Substitutions in a minibinder against an actinomycete cupin domain

The target was a cupin domain-containing protein from Actinomycetes, and the binder was a helical miniprotein of 68 residues.

Target sequence: MSFFDLLADEGWEPLEFFQGDPTFYWNDGGFIANAPVDIAATLDGAMWRSTNVEPAFRWQGRRIRPDFTVPKRHVNHPQLMIVVGGQLTVEYGANGEQTRQLGPGEFWTGDEGVPFTITSGPEGVTYLECWDLQPLGLIETTWHDDGHWKRRESGSKKFPQP

Starting design: MSRIEKLFEEVKEELKKLEDPEIRKFFSKFSDAIWKEYQSGKVSDEVIFDLAESLLQLIMIVLKIFSR

Co-folded model of the target and the binder:
């Protein structure tokens, strides 16, 4: 019997405590570690992850504080985001030309390598995020420090050296 | 029928309950990938069972989200 409630107050930790270990099927250890210093500092205090980490499967609950934009990135796997509470706006494509606004029960699928930003609504957002199994391997995020779509974003950042 | 095969049948039954074809296709790829690994014999039965059980739980969470 496994029970999980993404709308509960319990079971959330700040994203800066996220520690991705390489496993066969799950790891987004590059999300914070590969972010440029300014992006990593901005994300501190803005996002939470659920503590129900499934080492053999690729999903996580996420929360974002109100009115916050996670900067432009792409992921090396297809992904699915399902909103559970609040609102999420996704801008995506090579030039940010596609936009989806998602309320509870709505979802977005992102293609491998396609850049996107996500912006939480005025009440924040709670959502489920999961990644495709193909290809098998580490889930890695690549941040686009020169790739803001000029939406009044912060200045450019340098990637931390691997 | 083995314990693993029964679990895959349960996964298939829960997948059918996902009404959106895009969501169903997304999770069906997971089921197919794990089944392929099982048939290869290269991964222990314990790991296969853990993967399939985790997938089933995720599908059930997603079904609950869509029932809201």
């Amino acid at each position: 019997m496994s029970f999980f409630d993404l709308l509960a107050d319990e079971g959330w930790e700040p994203l800066e405590f996220f520690q991705g270990d390489p496993t066969f099927y799950w790891n987004d250890g590059g999300f914070i570690a590969n972010a440029p210093v300014d992006i990593a500092a901005t994300l501190d205090g803005a996002m939470w992850r659920s503590t129900n980490v499934e080492p053999a499967f690729r999903w996580q609950g996420r929360r974002i504080r109100p009115d916050f934009t996670v900067p432009k990135r792409h992921v090396n796997h297809p992904q699915l985001m399902i909103v559970v509470g609040g609102q999420l706006t996704v801008e995506y494509g090579a030039n940010g030309e596609q936009t989806r606004q998602l309320g509870p029960g709505e979802f977005w699928t992102g293609d491998e390598g396609v850049p996107f930003t996500i912006t939480s609504g005025p009440e924040g957002v709670t959502y489920l995020e999961c990644w495709d199994l193909q290809p098998l391997g580490l889930i890695e995020t690549t941040w686009h420090d020169d790739g803001h779509w000029k939406r009044r974003e912060s200045g450019s950042k340098k990637f931390p050296q691997p | 029928m083995s314990r693993i095969e029964k679990l895959f049948e349960e996964v298939k039954e829960e997948l059918k309950k996902l009404e959106d074809p895009e969501i169903r296709k997304f999770f069906s790829k997971f089921s197919d990938a794990i089944w392929k690994e099982y048939q290869s014999g290269k991964v222990s039965d314990e790991v296969i069972f853990d993967l399939a059980e985790s997938l089933l739980q995720l599908i059930m969470i997603v079904l609950k989200i869509f029932s809201r």

The design met the target mainly through its second and third helices. On helix 2, binder I23, F26 and F27 covered a strand surface formed by target L80, F107 and C130, while binder F30 reached target F57, W131 and L133. Binder K29 formed a salt bridge with target D132. Helix 3 ran from the target's A56–F57 loop across W59 and L128 to I82 and V84.

All structures and effects here were computed from predictions of the complex, and none was measured. Each mutant was made from, and compared with, the template, meaning the best design up to that point.

Mutant 1. V62→T was predicted to be about equivalent to the template. Binder V62 lay against target I82, and the similarly shaped threonine kept that contact. Further along helix 3, binder S54, L55 and L58 left target F57, while S54 gained a hydrogen bond to target W59. The changes apparently balanced, and valine stayed.

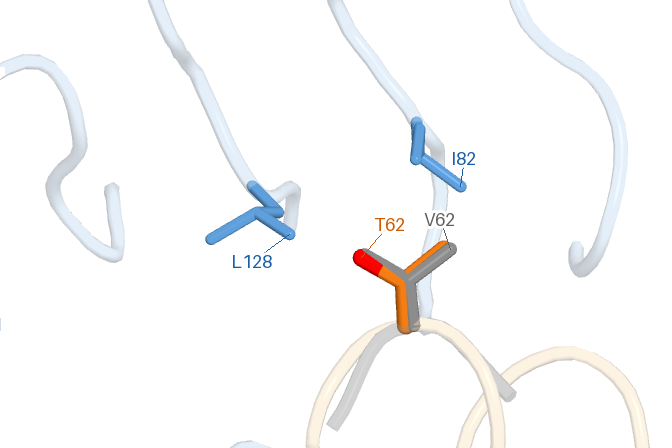
V62→T beside target I82 and L128, with the old side chain gray, the new one orange and target residues blue. Each close-up shows one of several predicted models, with close polar atoms joined by dashes; the text goes by what most predictions agree on, which may be fewer bonds.

Mutant 2. With L55→F, the binder was expected to bind about as strongly as before. Both side chains rested on target F57, and binder A33 moved closer to target L133. The larger ring found no new partner, which may explain the lack of benefit. It was not kept.

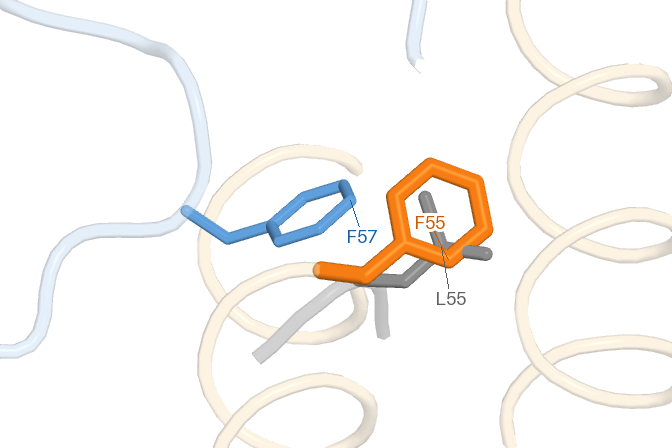
L55→F beside target F57.

Mutant 3. E22→T with I23→R weakened predicted binding greatly. Binder E22 had touched target F107 and hydrogen-bonded to T109, and binder I23 had covered target L80 and F107. The mutant could not be placed reliably on the target. A charged arginine on that nonpolar patch was a plausible cause, but the substitutions were not tested separately. Both were dropped.

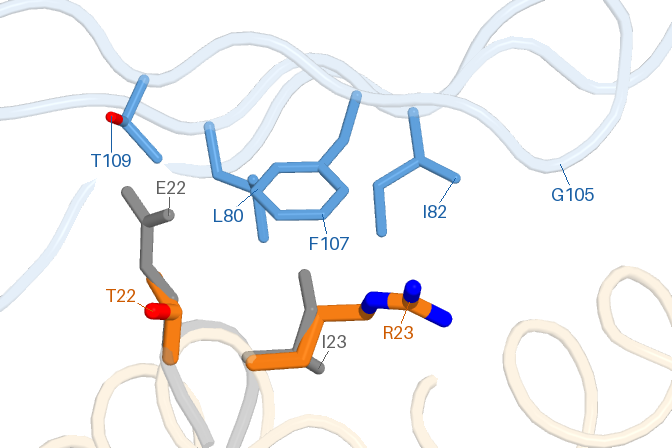
E22→T and I23→R near target L80, I82, F107 and T109.

Mutant 4. F27→Y came out weaker than the template in the prediction. Binder F27 had contacted target L80 and C130, whereas tyrosine kept only L80. Binder L58 picked up C130, but binder F66 lost target F107. The added hydroxyl probably suited this hydrophobic surface poorly, and phenylalanine stayed.

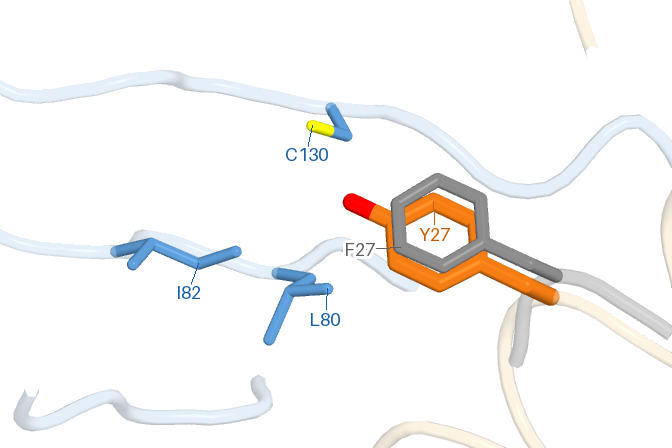
F27→Y among target L80, I82 and C130.

Mutant 5. Given both F27→Y and K64→Y, the binder was predicted to bind less strongly. No dependable binding arrangement emerged. Binder K64 had only grazed target F3, while binder F27 had sat on target L80 and C130. Since F27→Y was unfavorable alone, it could account for the loss, leaving the effect of K64→Y unknown. Neither was kept.

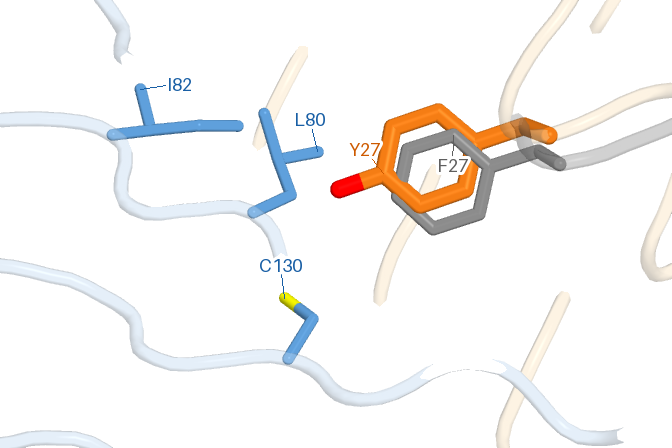
F27→Y near target L80, I82 and C130.

Mutant 6. R68→T left predicted binding essentially unchanged. The binder's terminal arginine had formed a salt bridge with target D5 and leaned on L7, while threonine made no lasting contact. Binder L58 gained target C130. An exposed ion pair at a chain end likely contributed little. The template retained R68.

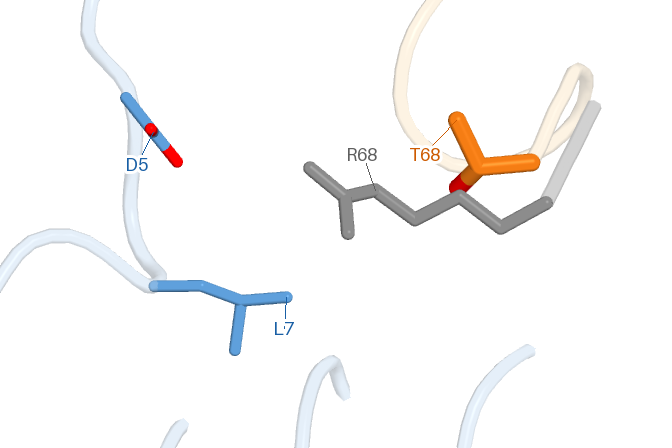
R68→T near target D5 and L7.

Mutant 7. A33→F was computed to be stronger than the template. Binder A33, on helix 2, had scarcely reached target L133 and Q134. Phenylalanine extended to target F57, L133 and L136, apparently filling a hydrophobic space between loops. That seemed to outweigh the contacts lost from binder E22, F26 and F30 to target T109, Q79 and W131, respectively. This mutant became the template.

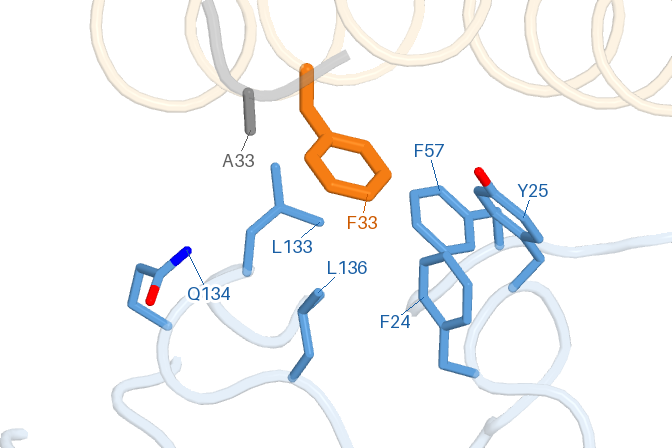
A33→F among target F57, L133, Q134 and L136.

Mutant 8. After Q57→L, the binder was expected to hold the target about as well as before. Binder Q57, on helix 3, had touched target F3, and leucine lay against target M1 and V53 instead. Binder L51 lost target W26. This looked like an even exchange of contacts, and glutamine stayed.

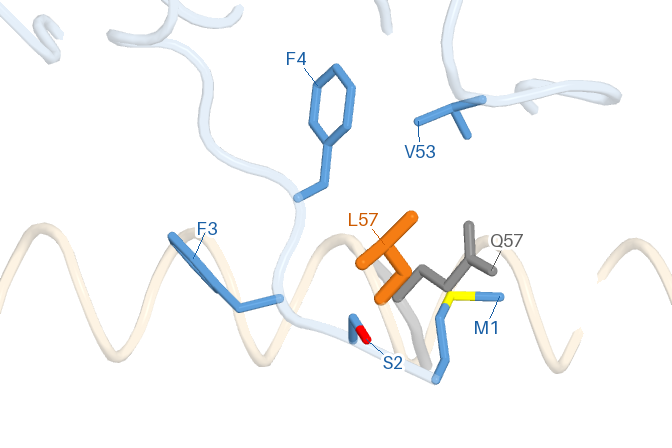
Binder Q57→L near target M1, F3 and V53.

Mutant 9. F27→M with L58→P sharply weakened predicted binding, and the complex no longer had a trustworthy geometry. Binder F27 had covered target L80 and C130, and binder L58 had covered target W59 and L128. Proline lacks a backbone NH and may have disrupted helix 3, although the loss of the ring at 27 could also have contributed. Both were discarded.

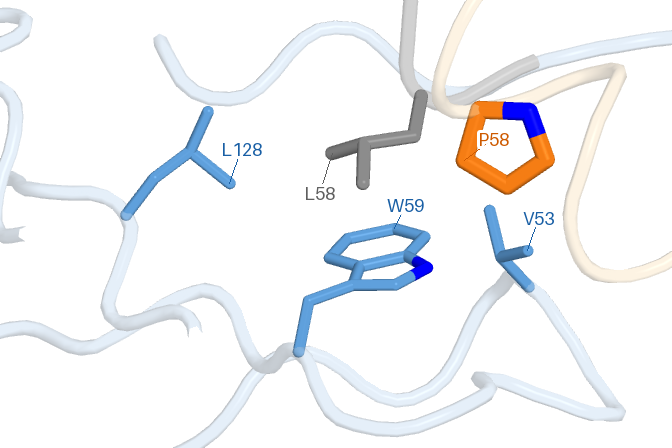
L58→P near target V53, W59 and L128, with the mutant laid onto the earlier design's pose.

Mutant 10. L51→M bettered the template in predicted binding. Binder L51 had contacted target Y25, W26 and F57, and methionine kept W26 and F57. Binder L58 gained target C130, while binder I65 lost target I82. A flexible, unbranched chain may have fitted these aromatic residues better, but the contacts did not clearly explain the gain. M51 was carried forward.

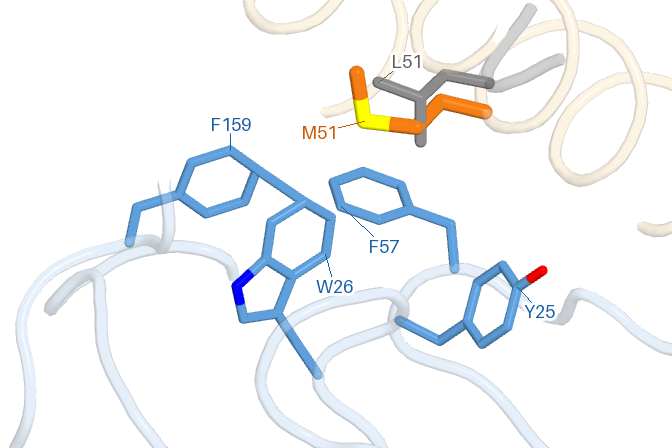
L51→M near target Y25, W26 and F57.

Mutant 11. With S54→W, the binder was predicted to bind far less strongly. Binder S54 had hydrogen-bonded to the backbone of target P55 and F57, and also to W59. Tryptophan gave up those bonds and simply rested on target F57. Binder F33, D50 and L58 also lost target F57, P55 and C130, respectively. The bulky ring probably crowded a site suited to a small hydroxyl side chain, so serine stayed.

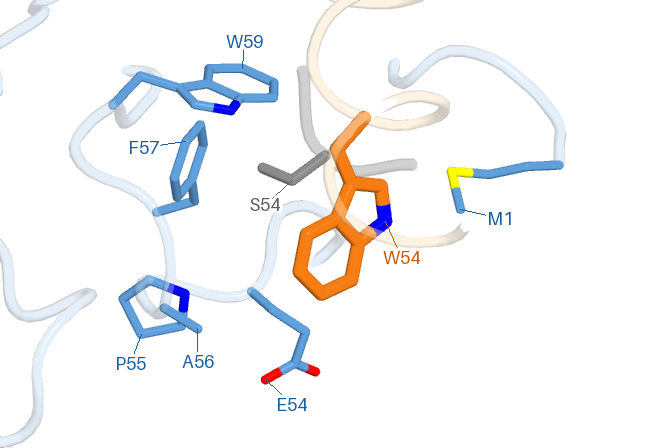
S54→W beside target P55, A56, F57 and W59.

Mutant 12. D20→V with V47→D strengthened predicted binding. Position 20, in the binder loop before helix 2, touched target F107 before and after, and valine plausibly suited that ring better than a carboxylate did. Binder position 47 made no persistent target contact in either form. Binder F26 and F30 regained target Q79 and W131. The gain could not be assigned to either substitution alone, and both entered the template.

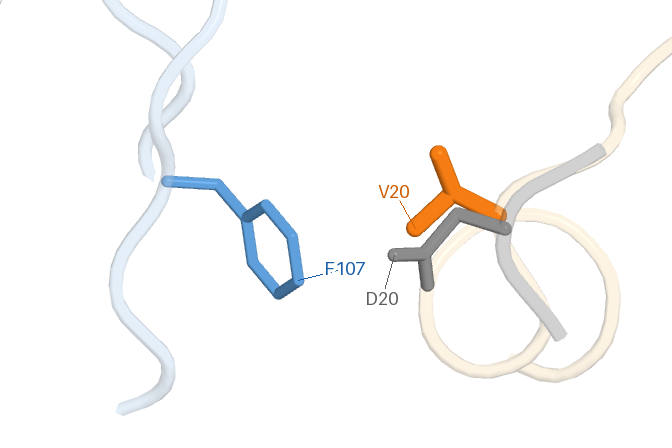
D20→V beside target F107.

Mutant 13. M60→K with F66→L was modelled as weaker than the template. Lysine at binder position 60 still touched target F3, but placed a charge near its ring. Leucine at 66 only brushed target G105, where phenylalanine had sat closely. Binder S54 also lost its backbone hydrogen bond to target W59. Either substitution could have been responsible, and neither was kept.

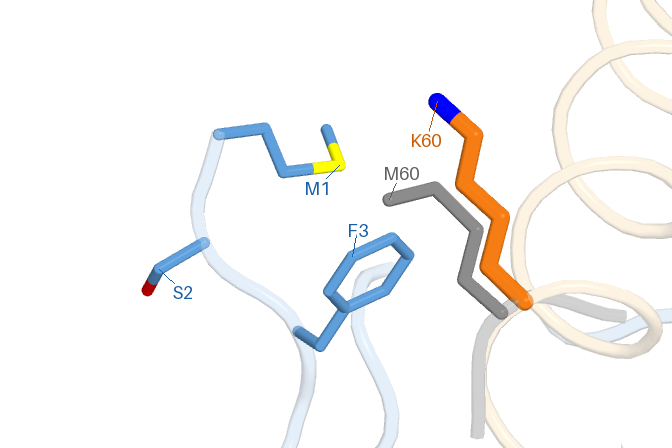
M60→K near target M1, S2 and F3.

Mutant 14. Carrying I23→V, the binder was expected to bind about equally well. The shorter side chain kept target L80 and F107 but no longer reached I82. Binder E22 regained its hydrogen bond to target T109, and binder Q57 met target M1 and V53. A slightly smaller nonpolar residue thus seemed adequate, though isoleucine stayed.

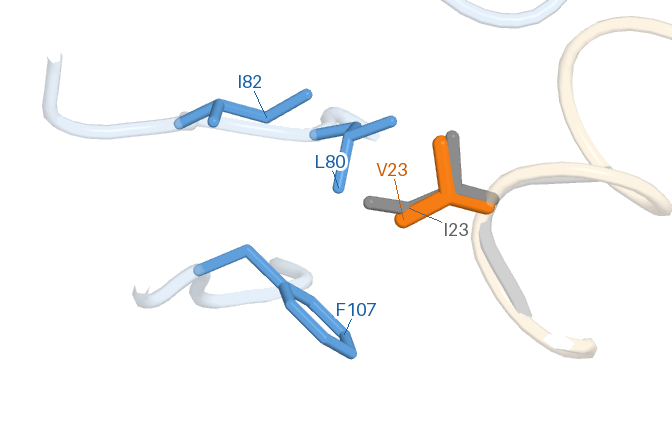
I23→V among target L80, I82 and F107.

Mutant 15. F30→N weakened predicted binding. Binder F30 had spanned target F57, R58, W131 and L133. Asparagine kept F57 and L133 and hydrogen-bonded to D132 and the L133 backbone, but lost R58 and W131. Binder F33 and I34 also came away from target F57. The new polar bonds apparently did not repay the lost aromatic packing, and F30 was retained.

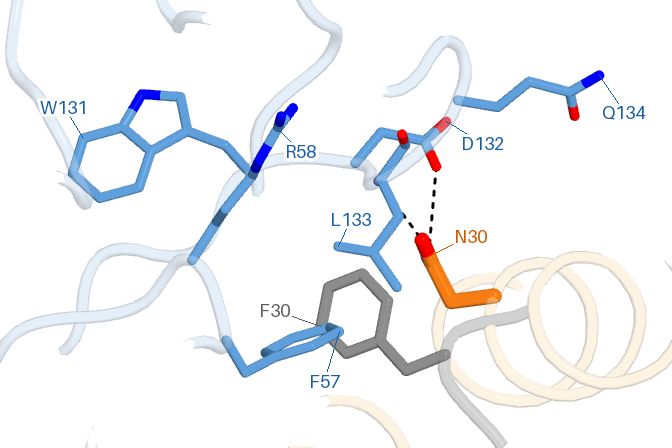
F30→N among target F57, R58, W131, D132 and L133.

Mutant 16. E22→G with F27→Y fell far below the template in predicted binding. Binder E22 had lain against target F107 and binder F27 against target L80, but the mutant's position on the target was uncertain. Glycine may have loosened helix 2 and compounded the tyrosine's penalty, although it was never tested alone. Both were dropped.

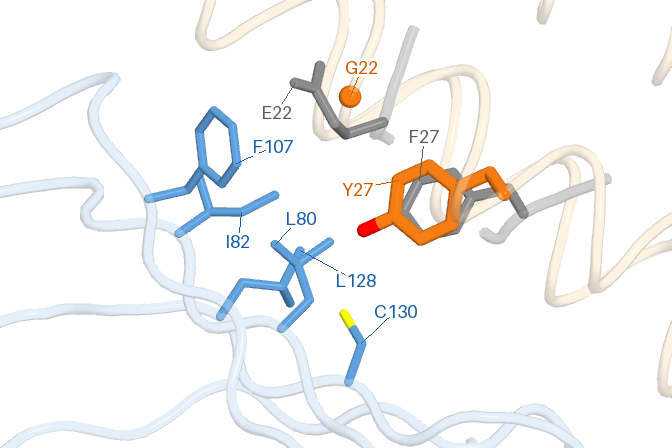
E22→G and F27→Y near target L80, I82, F107 and C130.

Mutant 17. With Q57→K, the binder was predicted to bind much less strongly. Binder Q57 had only skimmed target V53 and W59. Lysine reached target M1 and formed a salt bridge with E54, so the contacts did not explain the loss. Since leucine had been tolerated here, positive charge near a largely nonpolar surface was one possible reason. Glutamine stayed.

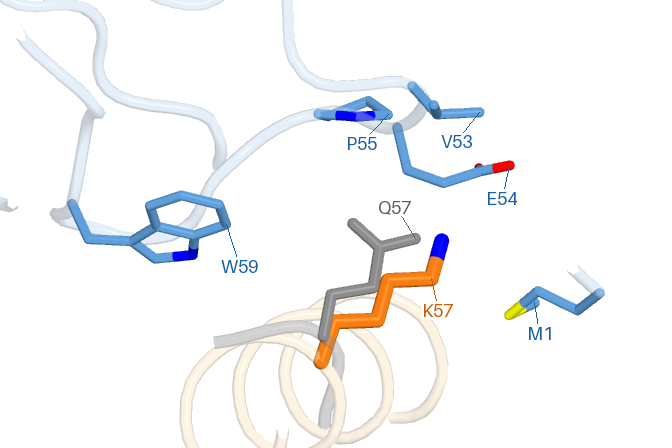
Binder Q57→K near target M1, V53, E54 and W59.

The best design overall was mutant 12, which carried D20→V, A33→F, V47→D and L51→M. Its predicted binding was far better than that of the starting design, and its interface was modelled with confidence.

Final design: MSRIEKLFEEVKEELKKLEVPEIRKFFSKFSDFIWKEYQSGKVSDEDIFDMAESLLQLIMIVLKIFSR

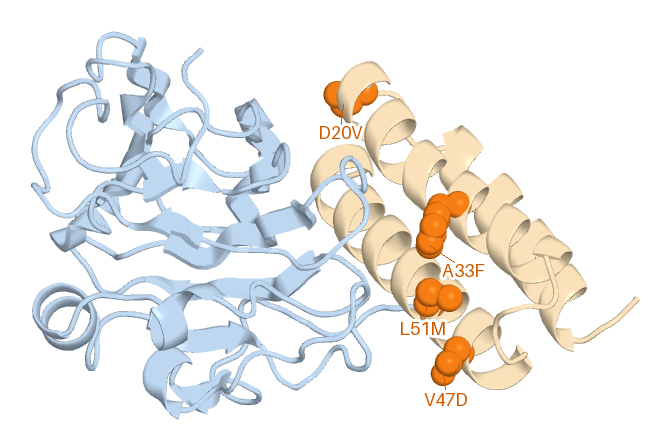
The final complex, with the target pale blue, the binder pale orange and side chains that differ from the start as orange spheres.

The predictions favored broad hydrophobic coverage of this target. On binder helix 2, that meant isoleucine or valine at 23 against target L80 and F107, and phenylalanine at 26 and 27 over the strands around target L80. Phenylalanine was also favored at binder 30 and 33, against the target loops bearing F57 and L133. On helix 3, methionine at 51 suited the aromatic patch around target Y25 and F57, while binder L58, I61, V62 and I65 covered target W59, L128, I82 and V84. The clearest polar preference was serine at binder 54, hydrogen-bonded to the target's P55–W59 segment. Valine at binder 20 and aspartate at 47 were supported only as a pair.

The predictions argued against tyrosine at binder 27, asparagine at 30, tryptophan at 54 and lysine at 57. Arginine at 23, glycine or threonine at 22, proline at 58, and the pairing of K60 with L66 were suspect, though seen only in combinations. Salt bridges were a poor guide to predicted strength: losing the one at binder 68 made little difference, and gaining one at 57 accompanied a large loss.